Minibinder design against a Pseudomonas DUF1652 protein

The target was a DUF1652 domain-containing protein from Pseudomonas, possibly a single domain of the full protein. The site combined helical surface with the N-terminal loop.

Target sequence: MFLSALEIRNIIESSFLPKRCQCTLSPDLSMTVKVYADGKTDQLDLLVTGIDASGLNGCREINELIAQLRSRQHHIEVDPHSMLGKAL

Starting minibinder, 71 residues: PDIENMSLEELLEFAEEQGRENAGMSDEEIESFAKYAARILVKREGKEEKFMLYAFRIYVRLDEAVKEANQ

All structures and binding effects here came from computation rather than measurement. At the start, the binder's third helix laid Met52, Leu53, Phe56 and Tyr59 against a surface that included target Leu3, Ile11 and the stretch from Cys59 to Ile66. Its second helix added Asp27 and Glu31. Each step mutated the parent sequence, meaning the best binder so far.

After E49Y/A55L/F56H in step 1, the binder showed a large loss in predicted affinity. Binder Phe56 had rested against target Ile11, Cys59, Ile62, Asn63 and Ile66, while Ala55 only grazed the target and Glu49 made no lasting contact. The variant could not be placed reliably. Histidine is smaller and more polar than phenylalanine and may have suited this largely hydrophobic patch poorly.

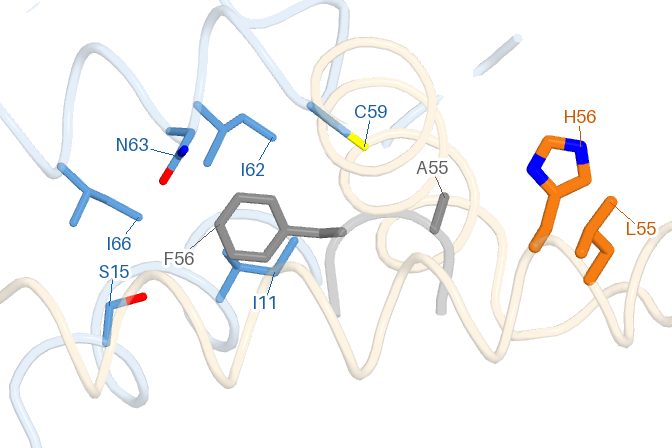
F56H and A55L laid onto the parent's pose near target Ile11, Cys59 and Ile66, with old side chains gray, new ones orange and target residues blue. Dashes in these pictures mark polar contacts in a single prediction; the discussion ignores those that don't recur across predictions.

With E31I/A55F/F56M in step 2, the binder was predicted to bind much worse. Binder Glu31 had hydrogen-bonded to the backbone of target Cys59, which an isoleucine side chain cannot do. Methionine kept position 56 hydrophobic but gave up the flat ring, and position 55 gained considerable bulk. No dependable binding mode emerged, so the three effects could not be separated.

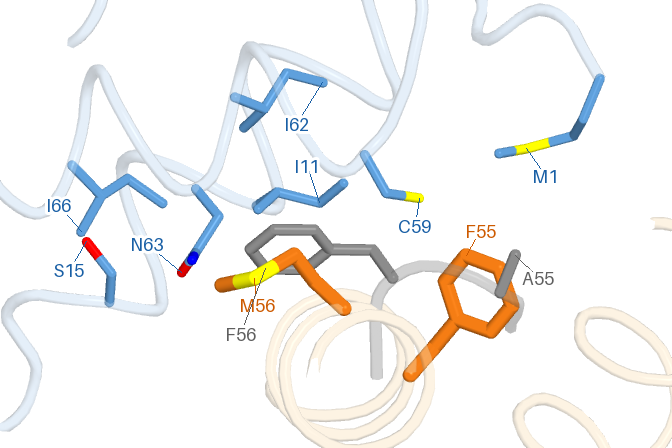
F56M and A55F near target Met1, Ile11, Cys59 and Ile62.

The status of M52Y/L53I/D63H in step 3 was sharply diminished predicted affinity. Binder Met52 had lain against target Leu3, and binder Leu53 against target Ile11, while binder Asp63 only brushed target Asn63. The new arrangement was uncertain, but a rigid aromatic ring at 52 and a differently branched side chain at 53 could each have disturbed the hydrophobic fit.

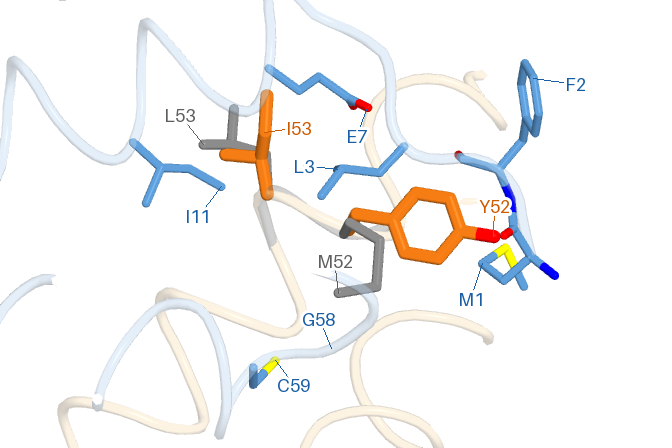
M52Y and L53I laid onto the parent's pose near target Leu3, Glu7 and Ile11.

Variant E31F/L53K/Y59S, in step 4, had lower predicted affinity than the parent sequence. Binder Tyr59 had covered target Cys59, Arg60 and Asn63, a span too wide for serine. Lysine brought a charge to the position facing target Ile11, and phenylalanine could not make binder Glu31's hydrogen bond. Any of these may have contributed, as the complex was left unresolved.

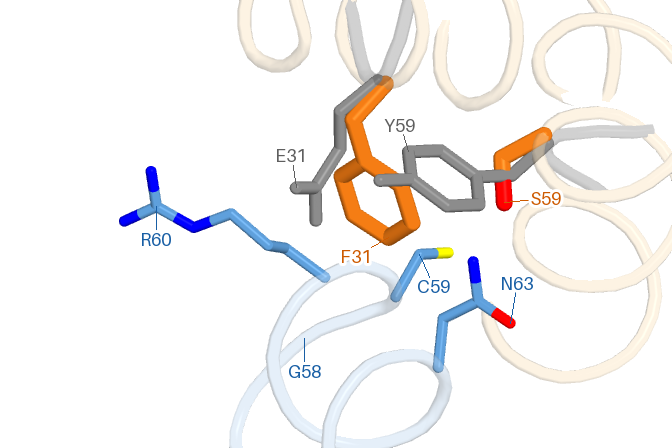
E31F and Y59S laid onto the parent's pose near target Cys59, Arg60 and Asn63.

After L53V/F56L/Y59L in step 5, computed affinity fell steeply. All three binder positions had touched the target, together reaching from its Ile11 to its Arg60 and Ile66, and each received a smaller aliphatic side chain. The variant found no convincing placement, suggesting that hydrophobicity without the original size and shape was insufficient.

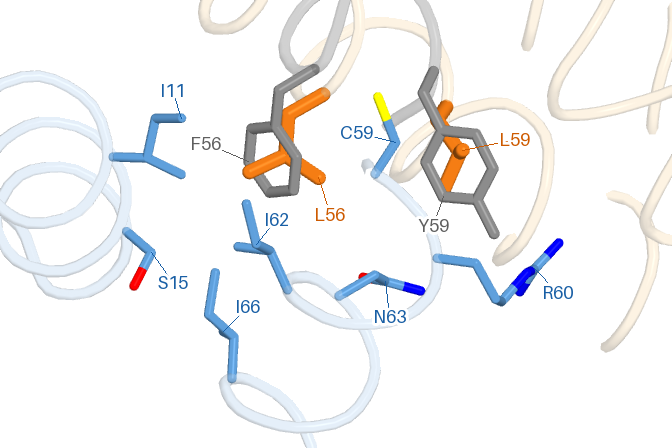
F56L and Y59L near target Ile11, Cys59, Arg60 and Ile66.

When R39M/E49Q/Y59N was made in step 6, the binder was expected to bind far worse. Binder Arg39 had only skimmed target Met1, and binder Glu49 had no regular partner. Losing the ring of binder Tyr59 from target Cys59, Arg60 and Asn63 was thus the most obvious suspect, although the variant's own contacts could not be established.

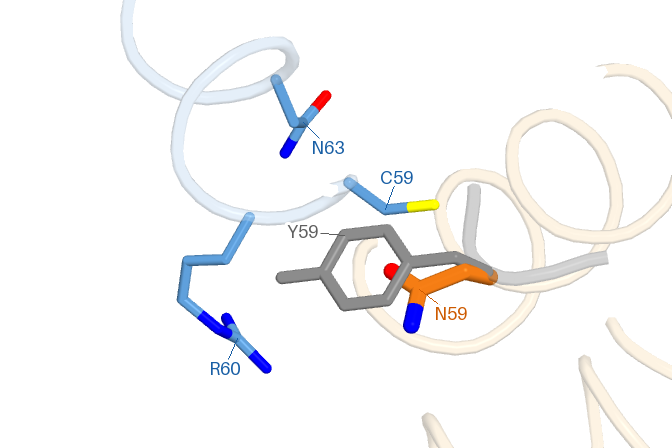
Y59N near target Cys59, Arg60 and Asn63.

For E31Y/F51L/V60P in step 7, predicted affinity was greatly diminished. Binder Phe51 and Val60 had made only glancing contact with target Met1 and Asn63, respectively, and binder Glu31 had bonded to the target backbone. The variant's position was indeterminate. Proline lacks the amide hydrogen needed within a helix, so it may have distorted the binder's main contact helix.

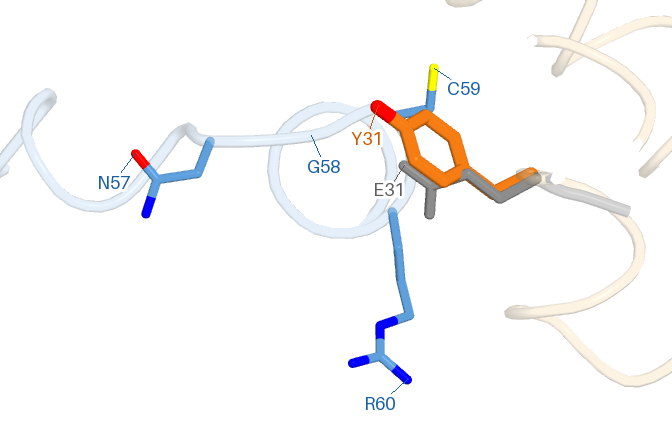
E31Y laid onto the parent's pose near target Gly58, Cys59 and Arg60.

Variant R39F/Y59F/D63Q, in step 8, came out below the parent sequence in predicted affinity. Phenylalanine preserved the binder ring that had faced target Cys59, Arg60 and Asn63, removing only its hydroxyl. The other mutations took charges from binder residues at the edge of the interface. No trustworthy complex resulted, and the earlier contacts did not explain the loss.

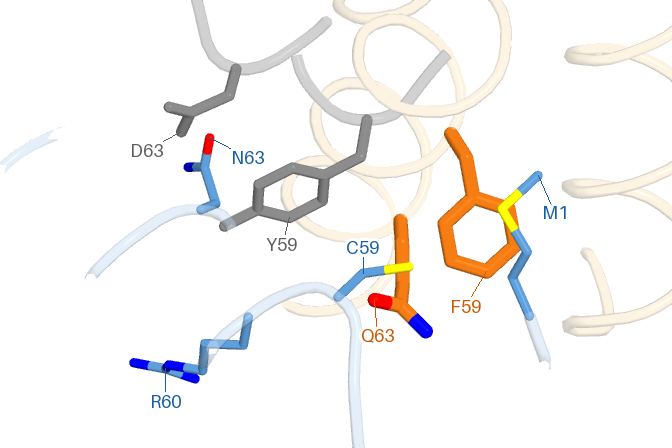
Y59F and D63Q near target Cys59, Arg60 and Asn63.

After F51R/A55G/F56M in step 9, the binder suffered a large drop in modelled affinity and had no well-defined placement. The ring of binder Phe56 was again removed from the patch around target Ile11 and Ile62. Glycine tends to destabilize helices, and arginine replaced a hydrophobic binder residue near target Met1, so the binder's fold may also have suffered.

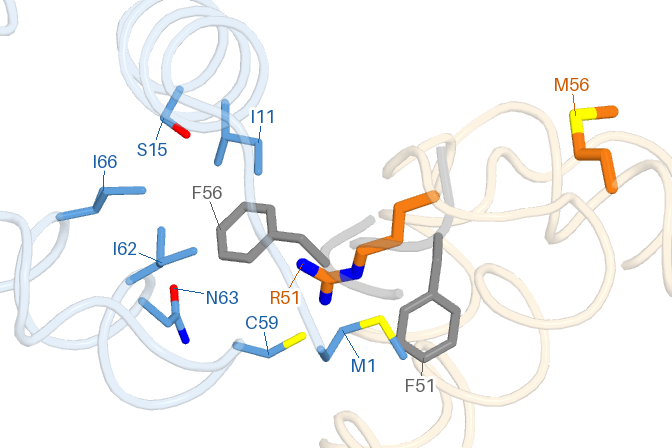
F56M and F51R laid onto the parent's pose near target Met1, Ile11 and Ile62.

With E49P/L53M/F56P in step 10, the binder was predicted to bind much more weakly. Both binder residues that had met target Ile11, Leu53 and Phe56, were replaced, and two prolines entered the third helix. The new contacts could not be determined, but helix distortion and loss of the aromatic ring were both plausible causes.

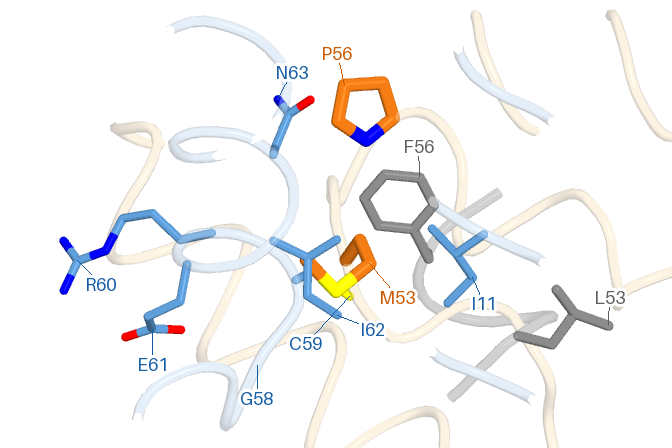
F56P and L53M laid onto the parent's pose near target Ile11, Cys59 and Ile62.

The status of E31Y/E49N/M52L in step 11 was heavily reduced predicted affinity. Leucine kept a hydrophobic side chain where binder Met52 had met target Leu3, while tyrosine replaced the binder glutamate bonded to target Cys59. No binding mode stood out. Every variant that replaced binder Glu31 had fared worse, which hinted that its hydrogen bond mattered, though it was never mutated alone.

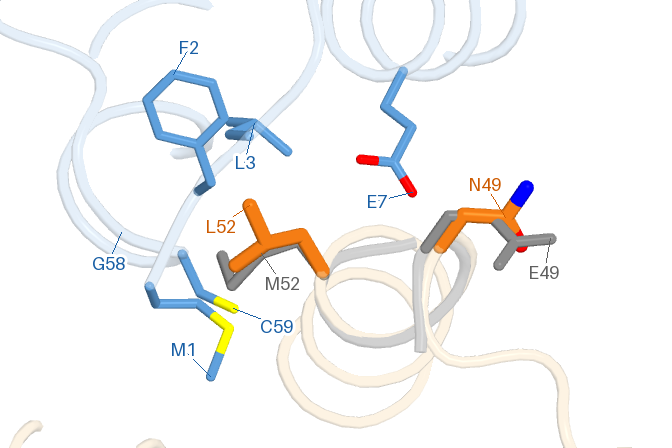
M52L and E49N laid onto the parent's pose near target Leu3 and Glu7.

Variant D27S/S32A/Y36K, in step 12, had lower computed affinity than the parent sequence. Binder Asp27 had formed a salt bridge with target Arg60, which neutral serine cannot reproduce, while binder Ser32 and Tyr36 had no consistent target contact. The variant's orientation was unclear, leaving open whether the cost arose at the interface or within the binder.

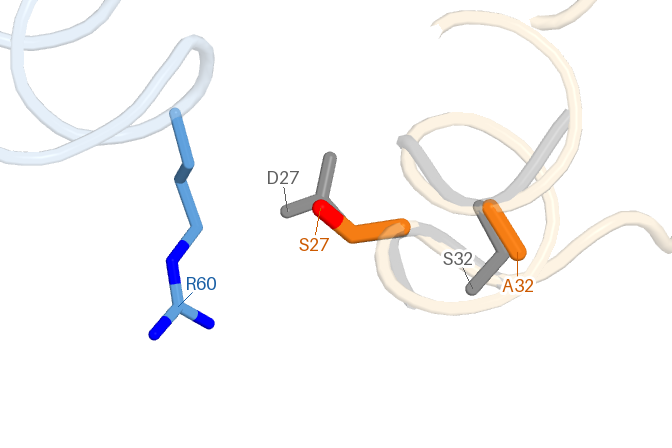
D27S and S32A laid onto the parent's pose near target Arg60.

After D27S/E48Q/E68R in step 13, the binder showed a gain in predicted affinity and became the new parent sequence, with all three mutations carried forward. Binder Ser27 only grazed target Arg60, so the salt bridge was dispensable here, which pointed to S32A or Y36K as the likelier problem in step 12. Binder Gln48 lightly touched target Glu7, and binder Arg68 made no lasting contact. Removing a negative charge near target Glu7 may have helped, but these sparse contacts did not settle the cause.

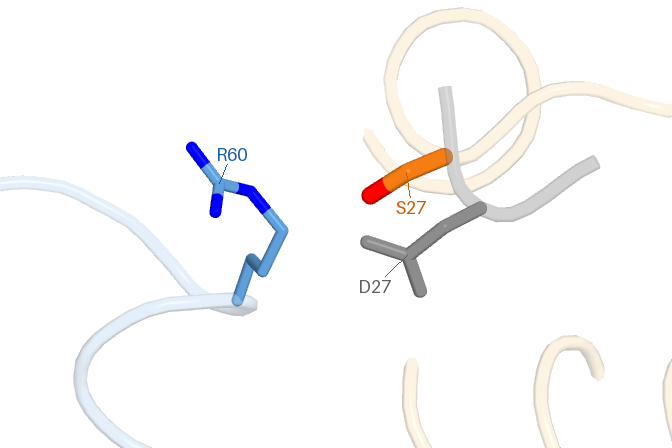
D27S near target Arg60.

When K35L/M52I/A55I was made in step 14, the binder was predicted to bind far better, and all three mutations passed into the parent sequence. Binder Met52 had by then been touching target Leu3 and Glu7; Ile52 kept both and also reached target Ile11. Binder Ala55 had skimmed target Cys59, whereas Ile55 sat against target Met1. Binder Leu35 brushed that same methionine, where Lys35 had had no steady partner.

The binder also shifted on the target. Its Glu31 left target Gly58 and Cys59 to lie against target Met1 and hydrogen-bond to that residue's backbone, and its Leu53 gained contact with target Asn10. A closer hydrophobic fit around the target's N-terminus was a plausible explanation, though no single mutation could be credited. Leucine at 52, and leucine or phenylalanine at 55, had appeared in weaker variants, so added hydrophobicity was no guarantee.

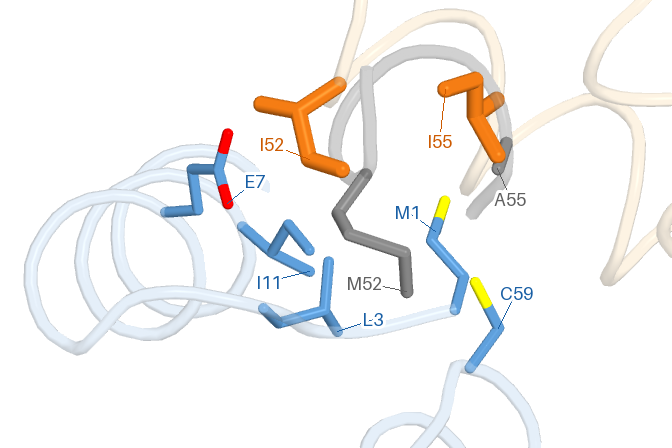
M52I and A55I near target Met1, Leu3, Glu7 and Ile11.

For L53V/V60R/E64Q in step 15, predicted affinity was greatly diminished against the new parent sequence. Binder Leu53 had spanned target Asn10, Ile11 and Ser14. Binder Val60 had rested on target Asn63, and binder Glu64 had hydrogen-bonded to it. The variant could not be positioned with certainty. Valine may have been too short at 53, and arginine may have crowded target Asn63 or been repelled by target Arg60.

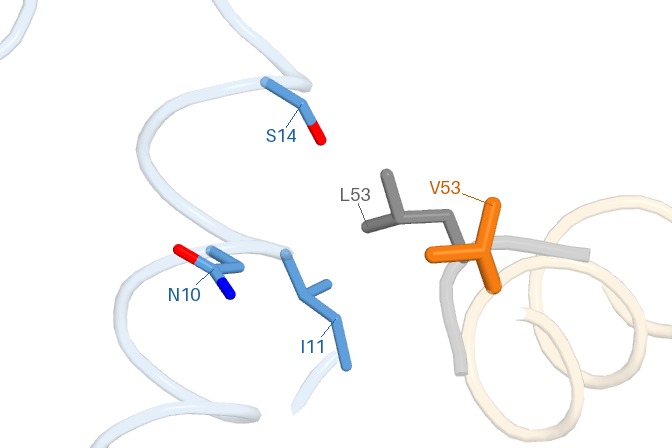
L53V near target Asn10, Ile11 and Ser14.

Variant L53I/I55L/F56Y, in step 16, had far lower predicted affinity and no reliable binding mode. Two mutations merely changed the branching of binder side chains, at 53 facing target Ile11 and at 55 facing target Met1. The third added a hydroxyl to the binder ring lying among target Ile11, Ile62 and Ile66. That such conservative changes together cost so much suggested a fit sensitive to shape.

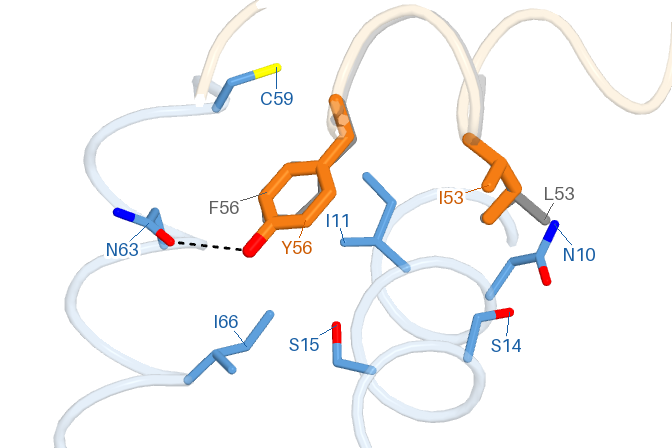
F56Y and L53I near target Ile11, Ser14, Cys59 and Ile66.

The best design was the one from step 14, carrying D27S/K35L/E48Q/M52I/A55I/E68R. It was predicted to bind far better than the starting binder, with a confidently modelled interface.

Final sequence: PDIENMSLEELLEFAEEQGRENAGMSSEEIESFALYAARILVKREGKQEKFILYIFRIYVRLDEAVKRANQ

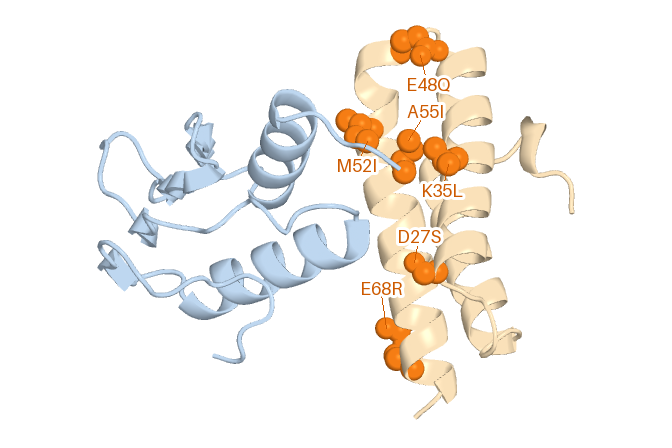
The final complex, with the target pale blue, the binder pale orange and side chains that differ from the start as orange spheres.

For this target, the predictions favored a hydrophobic face on the binder's third helix. At its center were Phe56, against target Ile11, Cys59, Ile62, Asn63 and Ile66, and Leu53, against target Asn10, Ile11 and Ser14. Isoleucines at binder positions 52 and 55 extended that face over target Leu3 and Met1, while binder Tyr59 covered target Cys59 and Arg60.

At the rim, the favored design used binder Glu31 to hydrogen-bond to the backbone of target Met1, binder Val60 and Glu64 to engage target Asn63, and binder Asp63 to form a salt bridge with target Arg60. Binder Asp27 was not required. Binder Lys67 remained close to the like-charged target Arg60, a possible liability that went untested.

The predictions disfavored every variant that replaced binder Glu31, Leu53, Phe56 or Tyr59, even conservatively, and those that put proline or glycine into the third helix. Because mutations always came in groups, these preferences were inferences from combinations.